# Designing a minibinder against a Paenibacillus ORC1/DEAH AAA+ ATPase domain-containing protein

Target sequence: MFTDLKQSFEKFINHSQANFMFVDGSTGIGKTTFAKELIRELNSDETSVIYTQAPYIDNEREFILSLLREEMIFYKNMSKADLKTILLRKVSSCRFLVIDDSQNLLHSYRLWMNHFLFMSWLVNETDIKILYLGTIPFEHKLEEYDTIRRRSVIYNLTAS

Starting binder sequence: HRDRSRRRRSRSSRSLERQRRRVERILERLKRRARGSDDDGVGNSSRIRKVEFLREFIKDVDDEELLERLMRSLRKFLAESEEHSSQ

Structure prediction before any mutation:
Amino acid sequence: MFTDLKQSFEKFINHSQANFMFVDGSTGIGKTTFAKELIRELNSDETSVIYTQAPYIDNEREFILSLLREEMIFYKNMSKADLKTILLRKVSSCRFLVIDDSQNLLHSYRLWMNHFLFMSWLVNETDIKILYLGTIPFEHKLEEYDTIRRRSVIYNLTAS
Amino acid sequence: HRDRSRRRRSRSSRSLERQRRRVERILERLKRRARGSDDDGVGNSSRIRKVEFLREFIKDVDDEELLERLMRSLRKFLAESEEHSSQ
């Protein structure tokens, strides 16, 4: 079903200098199903893929916790600086991150800006590859963020 | 130079290793508690994996203050979990 998308993703992961891939498509076109199948195929002996949903509220600490896949609780009382140290270790062993429902980032401009400042830091520290899935025409949004746009592959899913 | 570096590392290593063992004891209690809960099959696996990640993480941590803050956070979680269960 997603043969062209899968080929584009494999090129992104294996042969591209880009760190961001943005997949834009309508609600219900199967982006989350694609992500889950991809994770299943790539999870072997050890989790090498982190999946989370894009934040809806500008709370960097809570987003870091979602990347650590913590429901609440082991790190609840630790500082953001401590959590970043732990996160860098976790991400360094990952092949890529998946951030689903990226349209959530449009909830506020502050959320959008702060999210990509944080992700730029993470990419600079770890060289991680990041796959965004959502319903946003990212080309317009990335015009103000040239450093992200230059490091991005954009793929538009169309229903046929 | 080597002796000076080794001596300083030894004192720092003993202090760090003491802190690592304190964190390890708490992690072991969390692992045992996760195994004892039959209702959270998928959640238990996730917690066991998180415990094992932290066990490996602390082996490489040179920051005693981070280890102590992690220890306090884990203790607080464990105490809250035990209080909730014993209702």

All structures and binding effects described here are computed predictions, not experimental measurements.

## L54F/E56D/L74N/F77I

Is the L54F/E56D/L74N/F77I variant predicted to bind better than, worse than or the same as the parent sequence?

Worse, so the starting design remains the parent. In it, binder Leu54, Leu74 and Phe77 all touch the target's Phe74, while binder Glu56 only grazes target Arg89. The variant cannot be placed reliably on the target. Polar asparagine is probably a poor neighbor for an aromatic ring, but any of the four mutations could contribute.

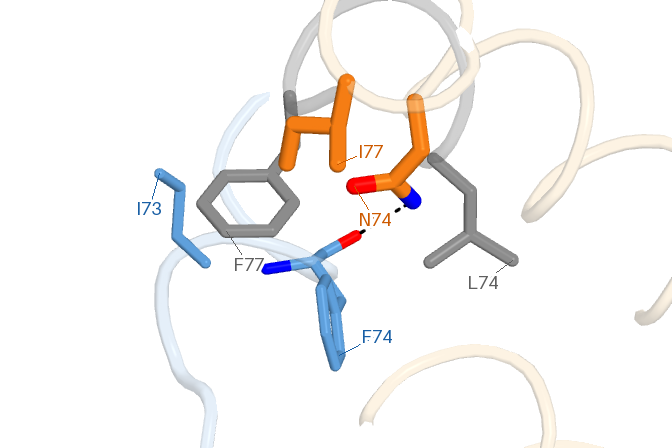
F77I and L74N beside target Ile73 and Phe74, with old side chains in gray, new ones in orange and target residues in blue. Only one of the repeated predictions is pictured each time, with dashes for its possible hydrogen bonds; the text follows the consensus of the predictions, so the two can differ.

## R47E/L70M/L74R/F77R

Does R47E/L70M/L74R/F77R sacrifice predicted binding strength?

Yes, a great deal. Binder Arg47 has no stable contact to lose, but Leu70 rests on target Tyr75 and Met78, and binder Leu74 and Phe77 cover target Phe74. The variant's position is uncertain, though two arginines would plausibly be costly to bury against this hydrophobic patch.

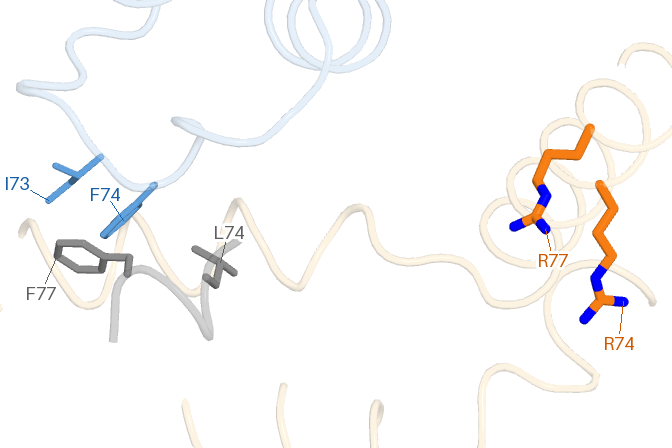
F77R and L74R near target Ile73 and Phe74, with the variant overlaid on the parent's pose.

## L54I/L70M

Is the L54I/L70M variant predicted to retain less affinity than the parent sequence?

Yes, much less. The binder's Leu54, on helix 3, and Leu70, on helix 4, both meet target Tyr75. No dependable pose emerges, although both replacements are hydrophobic. Isoleucine branches closer to the backbone and methionine is longer and more flexible, so shape may matter at one or both positions.

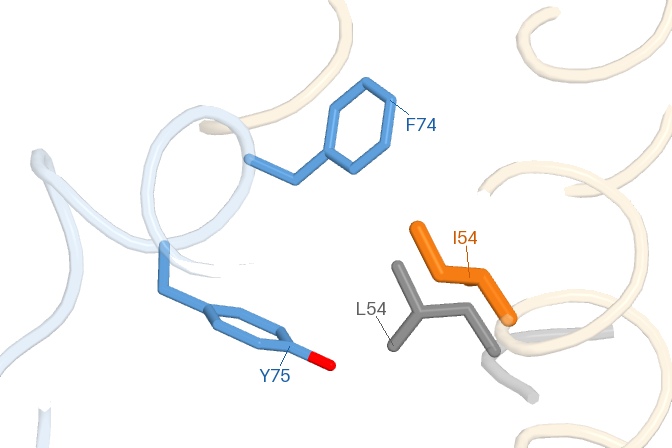
L54I beside target Phe74 and Tyr75.

## F53D/L54M

With F53D/L54M, is modelled binding tightened or loosened?

Loosened, by the look of it. Binder Phe53 lies against target Ile86, Arg89 and Lys90, and binder Leu54 against target Phe74 and Tyr75. Aspartate could in principle pair with the basic residues, but it lacks the ring's broad nonpolar surface. The variant has no clear pose, and methionine may share the blame.

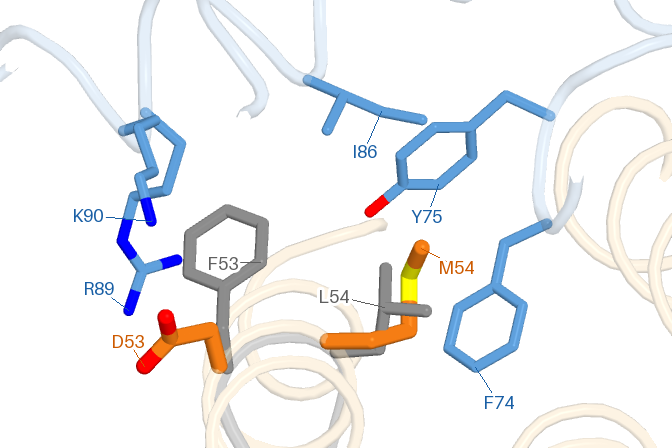
F53D and L54M near target Phe74, Tyr75, Ile86, Arg89 and Lys90, with the variant overlaid on the parent's pose.

## D60N/R69A/L70F/K76R

Is D60N/R69A/L70F/K76R expected to bind better, worse or the same?

Far worse. In the parent, binder Asp60 and Arg69 form salt bridges with target Arg89 and Asp82, respectively, while binder Lys76 just brushes target Asn77. The variant removes both bridging charges and puts a bulkier ring in place of Leu70. Either could explain the loss, and there is no trustworthy pose to separate them.

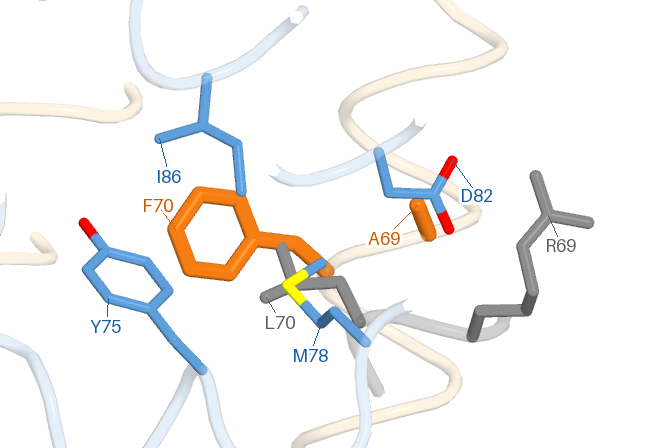
L70F and R69A with target Tyr75, Met78, Asp82 and Ile86.

## F53E/R69K

Does F53E/R69K give up binding strength in the prediction?

Yes, strength is sacrificed. Lysine keeps the positive charge that binder Arg69 offers target Asp82, whereas glutamate replaces the ring lying along target Ile86, Arg89 and Lys90. The new contacts are unresolved, but losing that ring is the more drastic change and the likelier cause.

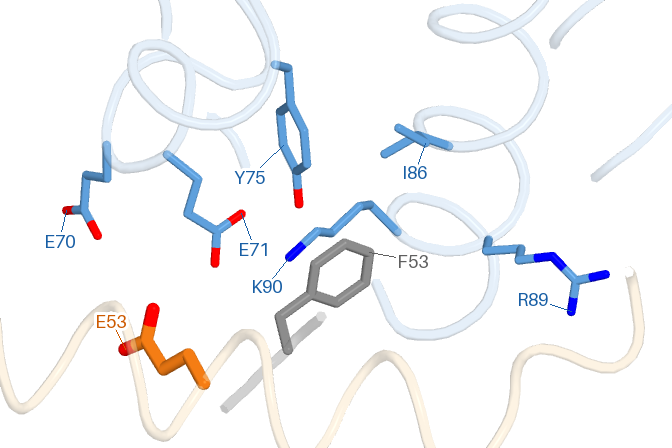
F53E with nearby target residues, including Ile86, Arg89 and Lys90.

## D60E/L66N

Does the D60E/L66N variant hold less computed affinity than the parent sequence?

Yes, far less, and it finds no convincing position on the target. Glutamate preserves the charge that binder Asp60 presents to target Arg89, but changes its reach. Asparagine replaces the nonpolar surface that binder Leu66 sets against target Asp82 and Thr85, and it is also less favorable in a helix. Either mutation may be responsible.

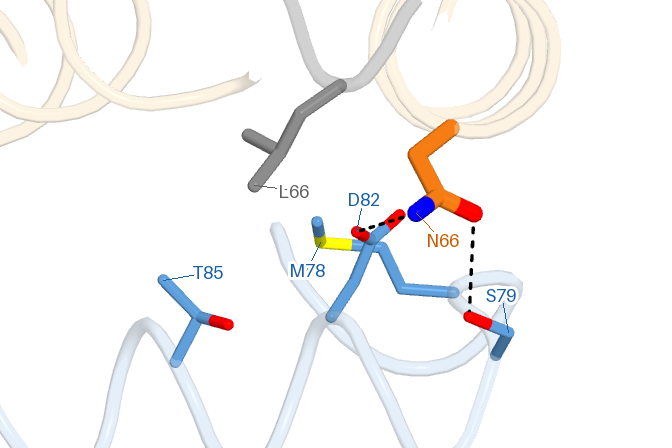
L66N near target Met78, Ser79, Asp82 and Thr85.

## L30I/S73N

Is predicted binding tighter or looser with L30I/S73N?

Seemingly neither, and the parent is kept. On binder helix 2, Ile30 touches target Phe74 just as leucine does. Binder Ser73 hydrogen bonds to the backbone of target Phe74 and touches Met78, whereas Asn73 rests against target Asn77 and bonds to its backbone. One backbone hydrogen bond may simply substitute for the other.

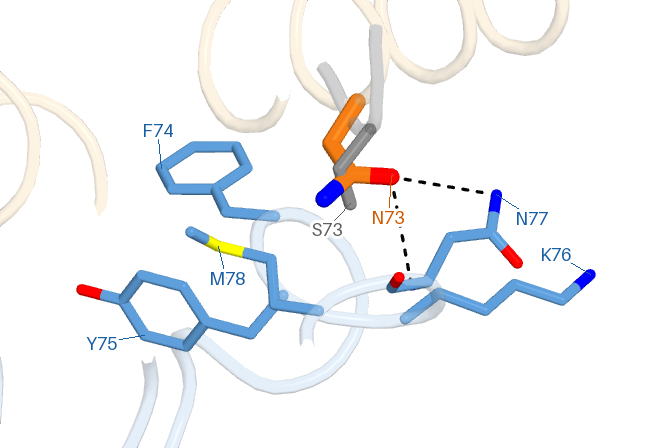
S73N beside the target stretch from Phe74 to Met78.

## A34I/R47D/F57V/L74F

Does A34I/R47D/F57V/L74F come out better, worse or the same for predicted binding?

Much worse. Binder Ala34 and Arg47 make no lasting target contact in the parent, but Phe57 spans target Thr85, Ile86 and Arg89. Valine is probably too short to do that, and a ring replacing binder Leu74 may crowd target Phe74. Both ideas are tentative, since the variant's placement is unreliable.

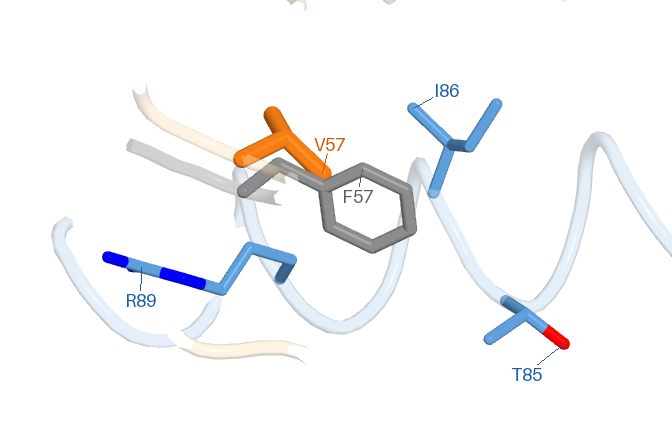
F57V with target Thr85, Ile86 and Arg89.

## F57L/L66M/L74Q/F77P

Does F57L/L66M/L74Q/F77P sacrifice modelled binding strength?

Yes, it weakens, and no well-defined complex results. Binder Phe57 and Leu66, which share target Thr85, receive other hydrophobic side chains. Next to target Phe74, binder Leu74 turns polar and Phe77 becomes proline, which could distort helix 4. The effects cannot be told apart.

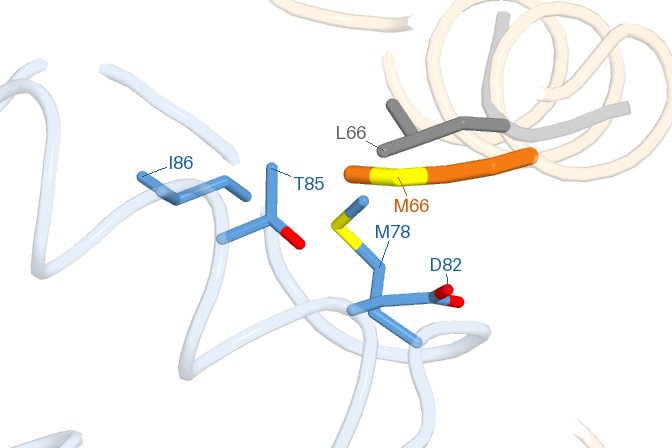
L66M near target Met78, Asp82, Thr85 and Ile86.

## L54Y/F57W/S73Q/F77I

Is L54Y/F57W/S73Q/F77I expected to retain less affinity than the parent sequence?

Yes, it retains less. The larger rings at binder positions 54 and 57 may overfill the spaces against target Phe74 and Ile86. Glutamine may also miss the backbone hydrogen bond made by binder Ser73, and isoleucine reshapes the contact with target Ile73. With the pose in doubt, none can be singled out.

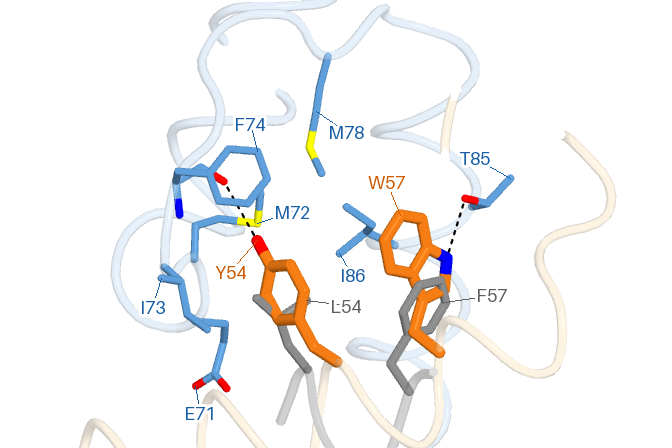
F57W and L54Y with target residues including Phe74, Met78, Thr85 and Ile86.

## F53E/L74A

With F53E/L74A, does computed binding tighten or loosen?

It loosens sharply, and the model cannot settle on a pose. The binder gives up both the ring against target Ile86, Arg89 and Lys90 and most of a side chain against target Phe74. The drop exceeds that of F53E/R69K, which suggests that binder Leu74 provides useful packing.

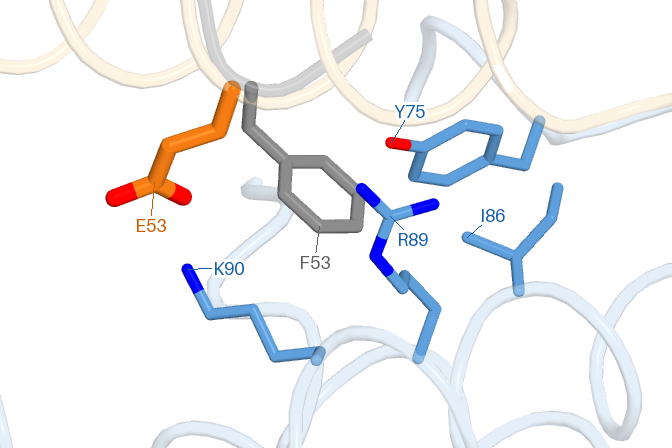
F53E near target Tyr75, Ile86, Arg89 and Lys90, with the variant overlaid on the parent's pose.

## R7F/K50A

Is the R7F/K50A variant predicted to be better, worse or the same at binding the target?

Far better, and it becomes the parent sequence. Binder Lys50 touches target Phe74 and forms a salt bridge with Glu70. Ala50 keeps the Phe74 contact and adds target Glu71, while binder Arg49 takes over the bridge to Glu70. Binder Arg69 loses some packing against target Asp82.

A small, helix-favoring alanine may fit this spot better than a long lysine. Binder position 7, on helix 1, has no consistent target contact before or after, so K50A is the likelier source of the gain, though it is not tested alone.

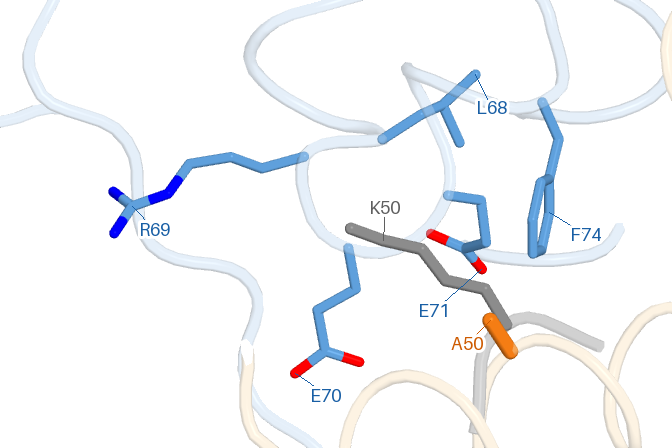
K50A with target Leu68, Arg69, Glu70, Glu71 and Phe74.

## D3L/R11P/R47L/F77A

Does D3L/R11P/R47L/F77A cost any predicted binding strength?

No, strength improves, and all four mutations join R7F/K50A in the parent sequence. Binder Arg47 only skims target Ile73, whereas Leu47 settles against target Glu71 and Phe74. Binder Ala77 still touches target Ile73 and Phe74, so the ring appears dispensable here. Binder Ser46 gains a hydrogen bond to target Glu70, and binder Lys76 now leans on target Asn77.

Binder positions 3 and 11 make no steady target contact in either form. Extra nonpolar cover for target Phe74 is a plausible reason for the gain, but no single mutation can claim it.

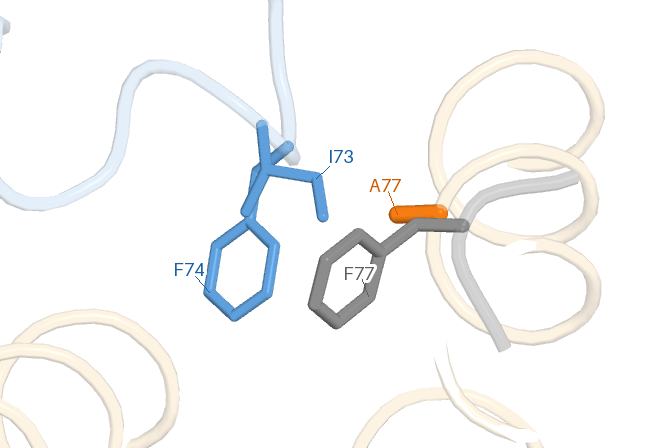
F77A beside target Ile73 and Phe74.

## R49E/L54F

Is the R49E/L54F variant predicted to keep less affinity than the parent sequence?

Yes, far less, so it is not carried forward. Binder Arg49 only grazes target Glu70 in this parent, and Glu49 makes no stable contact. Binder Phe54 keeps target Phe74 and Tyr75 and also reaches Ile86. However, binder Ser46 loses its hold on target Glu70, and binder Ser73 loses its backbone hydrogen bond. Repulsion between the glutamates, a ring that wedges the partners apart, or both could account for this.

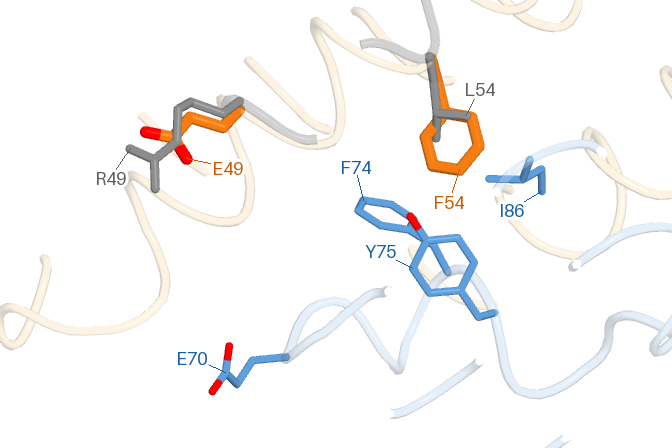
L54F and R49E with target Glu70, Phe74, Tyr75 and Ile86.

## What the predictions favor against this target

The best design is D3L/R7F/R11P/R47L/K50A/F77A. It has a confidently modelled interface and is predicted to bind far better than the starting design.

Final binder sequence: HRLRSRFRRSPSSRSLERQRRRVERILERLKRRARGSDDDGVGNSSLIRAVEFLREFIKDVDDEELLERLMRSLRKALAESEEHSSQ

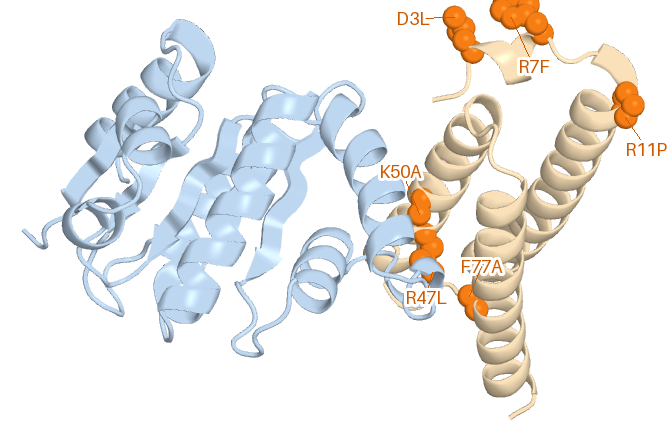
The whole final complex, with the target in pale blue, the binder in pale orange and side chains that differ from the start as orange spheres.

The predictions favor nonpolar side chains of modest size around target Phe74, supplied by binder Leu30, Leu47, Ala50, Val51, Leu54, Leu74 and Ala77. Isoleucine appears tolerated at position 30. Every variant that changes binder Leu54, Leu74 or Leu70, which rests on target Met78, fares worse, although always alongside other mutations.

On the target's Thr85, Ile86, Arg89 and Lys90 surface, the predictions favor keeping binder Phe53 and Phe57, with Leu66 nearby against target Asp82. Polar contacts complete the interface. Binder Asp60, Arg69 and Glu80 pair with target Arg89, Asp82 and Lys76, respectively, while binder Ser46 hydrogen bonds to target Glu70 and binder Ser73 to the target backbone.

The losing variants suggest avoiding acidic residues at binder positions 47, 49 and 53, polar or charged replacements for Leu66 and Leu74, and larger rings at positions 54, 57 and 70.